Interface mutations in a nanobody designed against a Phnomibacter DUF982 protein

The starting design is a 114-residue nanobody (VHH) modelled on a largely helical surface of its target, a DUF982 domain-containing protein from Phnomibacter. All structures and binding outcomes here are computed predictions, not measurements.

Target sequence: MRNFTPEDLIAFHYNESSLTDTVAIAEALESSWPLQEKYRVIQDAARSLDRAKTAPRRQSVEAILAYGMAEIDTPTME

Starting design: QVQLQESGGGLVQAGGSLRLSCAASGSISSNDPMGWYRQAPGKQREFVAISRNDDTLYAGSVKGRFTISRDNAKNTVYLQMNSLEPEDTAVYYCNVIFDGQVYWGQGTQVTVSA

The predicted pose of the binder on its target:
């Protein structure tokens, strides 16, 4: 089955995916509970940014989620 | 919230034509994808066609026979189905992707007799 990255799901949320990806993601969301859970996290982050800021951009959402997703490997060292 | 209402289904002989309509409530725009899927008895729901702005995409099995079109002033998407075959028999569902959510209609039955 095709893997969808956080970037793919963010693009889907903002209606920025290709039509091919749009169809693929919509179909996968109907049948994959793990993907639904990932997507819910992304939507919650996007909605929180919308409420807290005047105009969050896709790039800002992607950066926040990439930080959260990579948290184990990144922080600390200079 | 978005509500979708399909219409235009029915019984038609092979080789015939039908036109399906799907009216959406709410503040959808031309950038919100609207599409058609179908589910035959005993099969999984399958993609038929989708439209966003001026772009369209069709499943290979219907390309050249089906045409999706859209009236954005009425928030309505259409599926013109020509050269219908018994294999096209299914419940046809309209959908829209709005505000990151996928909304589905209740479906309309299309039956193509030999």
């Amino acid at each position: 089955m095709r893997n969808f990255t956080p970037e793919d799901l963010i693009a889907f949320h903002y209606n920025e995916s290709s039509l091919t990806d749009t169809v693929a993601i919509a179909e996968a969301l109907e049948s994959s509970w793990p993907l639904q859970e990932k997507y819910r996290v992304i939507q919650d982050a996007a909605r929180s940014l919308d409420r807290a800021k005047t105009a969050p951009r896709r790039q800002s959402v992607e950066a926040i989620l990439a930080y959260g997703m990579a948290e184990i490997d990144t922080p600390t060292m200079e | 919230q978005v509500q979708l209402q399909e219409s235009g289904g029915g019984l038609v002989q092979a080789g015939g034509s039908l036109r399906l309509s799907c009216a959406a409530s709410g503040s959808i725009s031309s950038n919100d994808p609207m599409g058609w899927y179908r589910q035959a008895p005993g099969k999984q729901r399958e993609f038929v066609a989708i439209s966003r702005n001026d772009d369209t995409l069709y499943a290979g099995s219907v390309k050249g026979r089906f045409t999706i079109s859209r009236d954005n002033a009425k928030n309505t998407v259409y599926l013109q189905m020509n050269s219908l075959e018994p294999e096209d028999t299914a419940v046809y569902y309209c959908n829209v992707i709005f505000d990151g959510q996928v909304y589905w209609g209740q479906g309309t039955q299309v039956t193509v007799s030999a």

Residues are numbered sequentially along each chain, not by an antibody scheme. In the binder's CDR1, Asp32 hydrogen-bonds to target Asn15 and Pro33 rests on target Thr22. CDR2 gathers Ile50, Arg52, Asp55 and Leu57 around target Leu19, while CDR3 meets target Phe12, Ala26, Tyr39 and Gln43. The framework also takes part, lying against target Val23, Glu27 and Glu30.

(1) The candidate Pro33Arg/Leu57Ile, altered in CDR1 and CDR2, is classified by prediction as affinity-enhancing and becomes the baseline. Where proline only rests on target Thr22, arginine lies against target Asn15 and Thr22 and hydrogen-bonds to both, and to the backbone of target Phe12. Binder Arg52 gains a hydrogen bond to Asn15 as binder Asp32 loses its own, and Ile57 keeps leucine's contact with target Leu19. This comparison alone cannot assign the gain to either mutation.

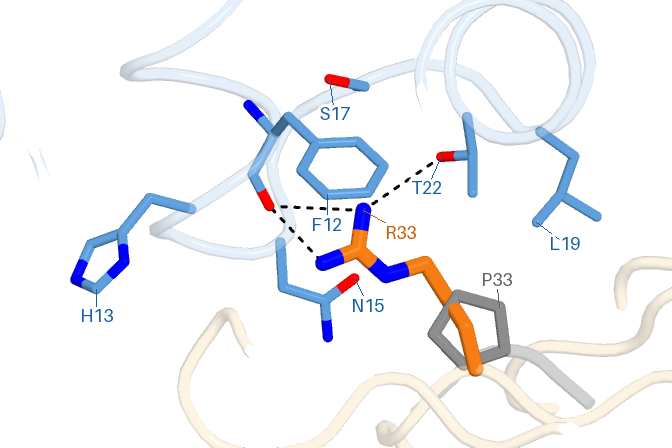
Pro33Arg near target Phe12, Asn15 and Thr22, with the old side chain in gray, the new one in orange and target residues in blue. Only one of the repeated predictions is pictured each time, with dashes for its possible hydrogen bonds; the description keeps to bonds found in a majority of the models.

(2) With Asn31Thr/Arg33Tyr in CDR1, the binder is predicted to underperform the baseline by a wide margin. In the baseline, the Asn31 backbone hydrogen-bonds to target Asn15, alongside the bonds made by Arg33. The candidate cannot be placed reliably on the target. Loss of arginine's polar network is a plausible cause, although the two mutations are not separated.

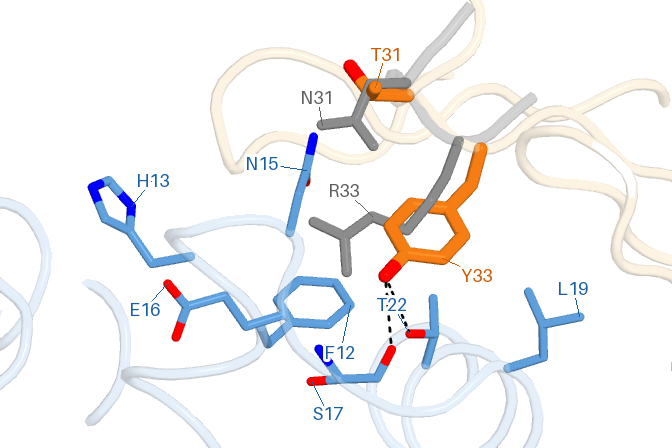
Asn31Thr/Arg33Tyr near target Phe12, Asn15 and Thr22.

(3) For Ile97Val in CDR3, predicted binding moves sharply downward. Isoleucine sits against the ring of target Phe12, whereas the valine form has no dependable binding mode. Valine is only one carbon smaller, which suggests that this hydrophobic contact needs isoleucine's full reach.

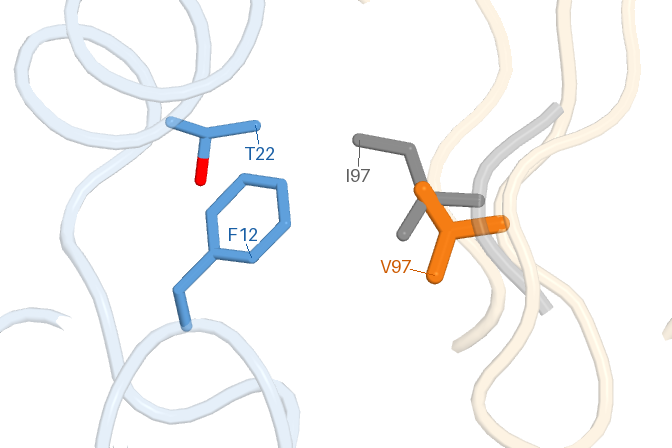
Ile97Val, overlaid on the baseline pose, with target Phe12 and Thr22.

(4) Against the target, Ile57Met in CDR2 makes for an essentially unchanged binder in the prediction, so isoleucine stays. Methionine preserves the contact with target Leu19 and extends to target Thr20 and Val23. The wider contact brings no evident benefit, perhaps because ordering a flexible side chain offsets it.

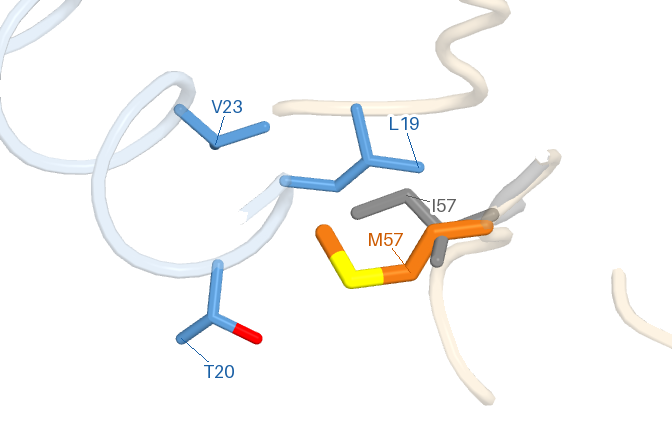
Ile57Met beside target Leu19, Thr20 and Val23.

(5) The Gln101Asp form, altered in CDR3, is expected to grip the target more tightly and becomes the baseline. In the preceding baseline, glutamine only grazes target Gln43 and Arg47. Aspartate hydrogen-bonds to the former and makes a salt bridge with the latter, so the gain probably comes from setting a negative charge opposite a positive one.

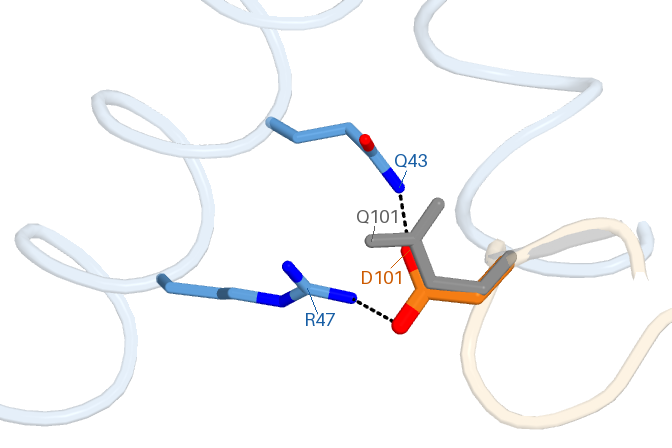
Gln101Asp beside target Gln43 and Arg47.

(6) Predicted affinity for Arg52Met in CDR2 is severely compromised. Arginine hydrogen-bonds to target Asn15 and the backbone of target Ser17 while leaning on target Leu19; with methionine, no credible complex emerges. Methionine can mimic arginine's nonpolar stem but has no side-chain donor, so the bonds to this target loop appear important.

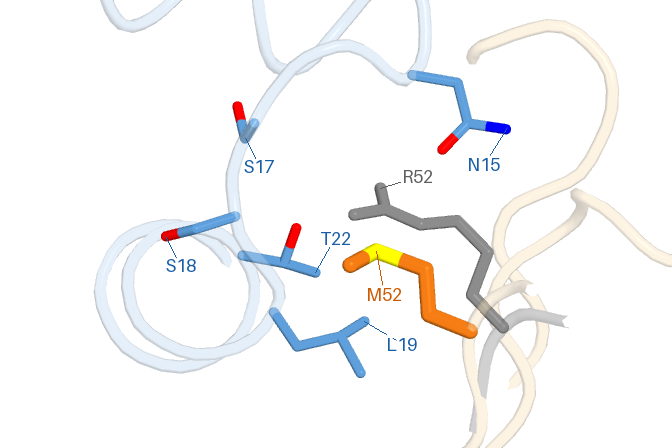
Arg52Met, overlaid on the baseline pose, with target Asn15, Ser17 and Leu19.

(7) The CDR1 mutation Arg33Phe is computed to be strongly affinity-reducing. Phenylalanine cannot supply arginine's hydrogen bonds to target Phe12, Asn15 and Thr22, and the candidate's placement is uncertain. As a single mutation, it indicates more clearly than the tyrosine candidate that aromatic bulk is a poor substitute here.

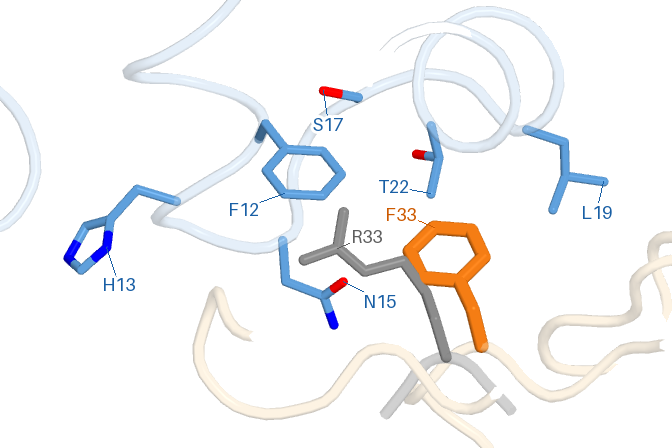
Arg33Phe near target Phe12, Asn15 and Thr22.

(8) Assessed with Asp55Val in CDR2, the binder falls far below the baseline in predicted binding. Aspartate only brushes target Leu19 in this baseline, and a hydrophobic replacement might seem suited to that neighbour, yet the valine form finds no reliable position. The contacts do not explain the loss; aspartate may help to shape the CDR2 turn.

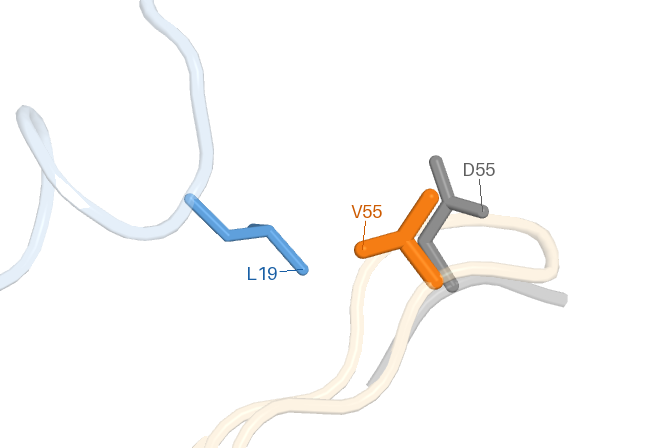
Asp55Val, overlaid on the baseline pose, with target Leu19.

(9) With Val102Gly in CDR3, the direction of computed binding is steeply downward. In the baseline, valine joins binder Ile97 against target Phe12, while the glycine form yields no trustworthy complex. Removing the side chain probably both uncovers the aromatic ring and loosens the binder's loop.

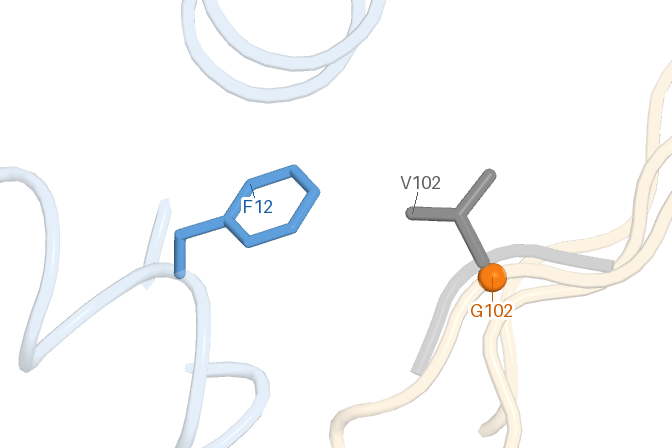
Val102Gly, overlaid on the baseline pose, with target Phe12.

(10) Phe98Lys in CDR3 makes for a better predicted binder and is carried into the baseline. Neither residue has a persistent contact with the target. Elsewhere, the backbone of binder Phe47 gains a hydrogen bond to target Glu27. The effect may be indirect, through loop conformation or overall charge, but local contacts do not account for it.

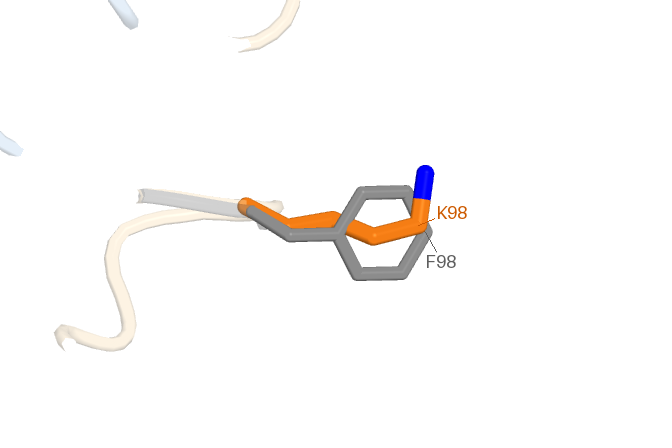
Phe98Lys, with no target residue near enough to be drawn.

(11) The Arg33Met form is modelled as gripping the target far less tightly. Methionine still touches target Thr22, but the hydrogen bonds from this CDR1 position disappear, as does its packing against target Asn15. Binder Arg52 also exchanges its bond to Asn15 for one to Thr22. A long side chain without a polar tip therefore seems insufficient.

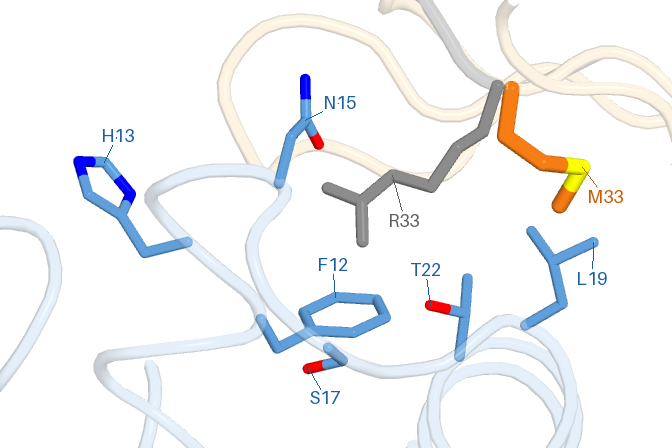
Arg33Met near target Phe12, Asn15 and Thr22.

(12) Predicted affinity for Ile57Leu, which restores the starting CDR2 residue, is essentially unaltered, and the baseline keeps isoleucine. Both isomers rest on target Leu19. Their equivalence suggests that position 57 contributes little to the gain of the first candidate.

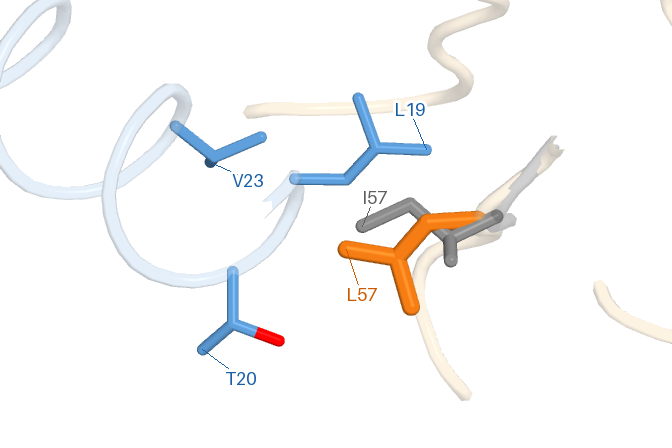
Ile57Leu beside target Leu19, Thr20 and Val23.

(13) Arg33Lys in CDR1 is classed by prediction as strongly affinity-reducing. Lysine retains the positive charge, yet no well-defined interface replaces the one in which arginine bonds to target Phe12, Asn15 and Thr22. The likely distinction is geometric, since arginine's flat guanidinium group can span partners that lysine's single amine cannot.

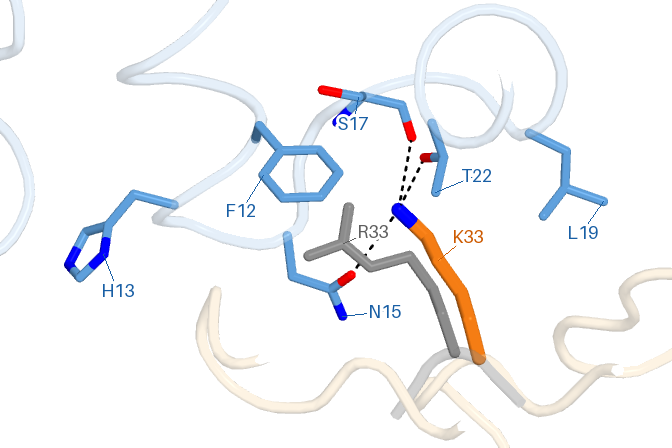
Arg33Lys near target Phe12, Asn15 and Thr22.

(14) With Asp55Ser in CDR2, the binder is expected to underperform the baseline greatly. Aspartate lies against target Leu19 in the current baseline, and serine scarcely reaches it. That change seems small for so large a loss. Taken with the valine result, it points to a role for the carboxylate, perhaps in supporting the loop, that the target contacts do not reveal.

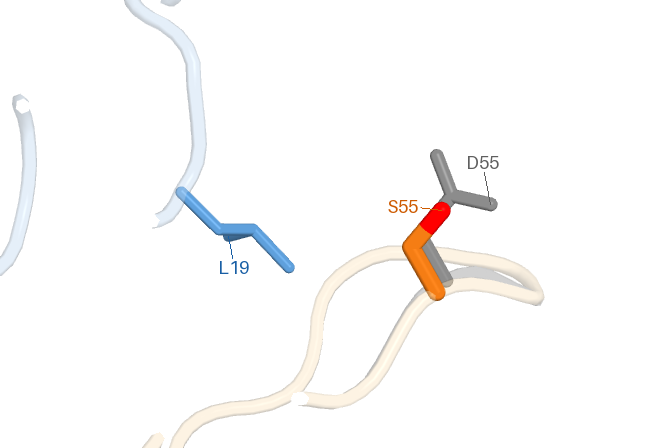
Asp55Ser beside target Leu19.

(15) For Gly100Leu in CDR3, modelled binding turns sharply downward. The glycine backbone hydrogen-bonds to target Tyr39 and Gln43, whereas the leucine form cannot be positioned with confidence. A bulky side chain may block this close approach or disfavour a backbone conformation that glycine adopts easily.

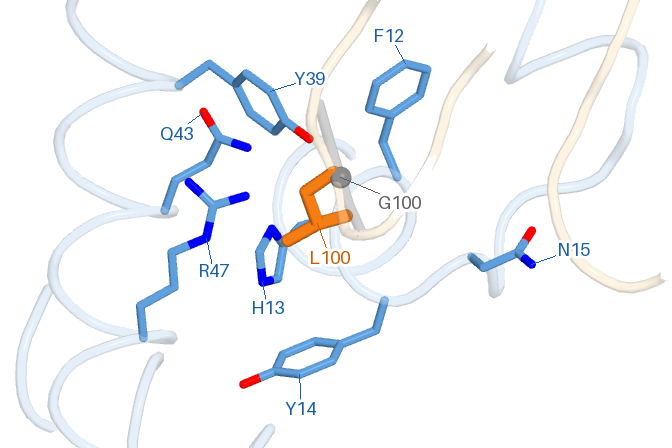
Gly100Leu, overlaid on the baseline pose, with target Phe12, Tyr39, Gln43 and Arg47.

(16) Against the target, the CDR1 reversion Arg33Pro makes for a worse predicted binder, so arginine stays. Proline touches target Asn15 and Thr22 but makes none of arginine's hydrogen bonds. This isolates a benefit of Arg33 and supports it as the source of the first candidate's gain. The penalty is smaller than for methionine, lysine or phenylalanine, possibly because compact, rigid proline preserves the loop's shape.

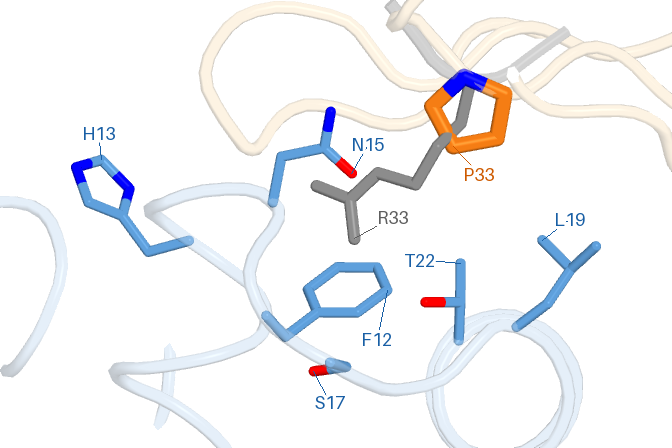
Arg33Pro near target Phe12, Asn15 and Thr22.

The best design is candidate 10, which carries Pro33Arg/Leu57Ile/Phe98Lys/Gln101Asp. It is predicted to bind far better than the starting design, and its interface is modelled with confidence.

Final design: QVQLQESGGGLVQAGGSLRLSCAASGSISSNDRMGWYRQAPGKQREFVAISRNDDTIYAGSVKGRFTISRDNAKNTVYLQMNSLEPEDTAVYYCNVIKDGDVYWGQGTQVTVSA

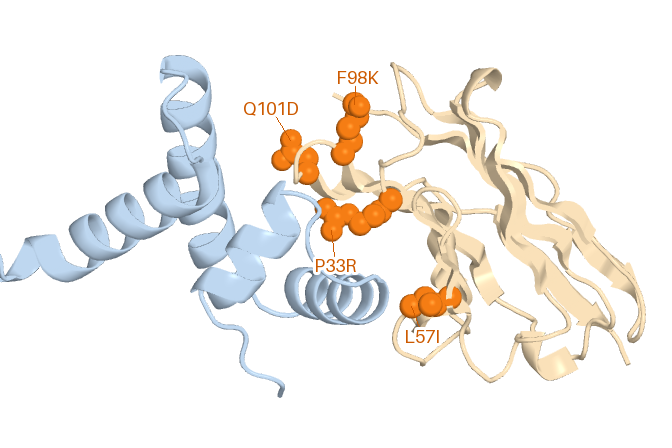
The whole final complex, with the target in pale blue, the binder in pale orange and the side chains that differ from the start as orange spheres.

For this target, the predictions favour arginine at binder positions 33 and 52, which together hydrogen-bond to target Asn15 and Thr22 and to the backbone of target Phe12 and Ser17. They also favour hydrophobic cover of target Phe12 by binder Ile97 and Val102, a glycine at binder position 100 whose backbone meets target Tyr39 and Gln43, and an aspartate at 101 opposite target Arg47. Binder Asp55 and Lys98 are preferred for reasons the contacts leave open, while position 57 accepts leucine, isoleucine or methionine against target Leu19. The binder's Tyr37, Phe47, Ile50 and Trp104 also line the interface but are untested.

The predictions argue against exchanging either arginine for a nonpolar residue, relying on charge alone at 33, shortening the side chains at 97 or 102, adding bulk at 100, or replacing Asp55 with valine or serine.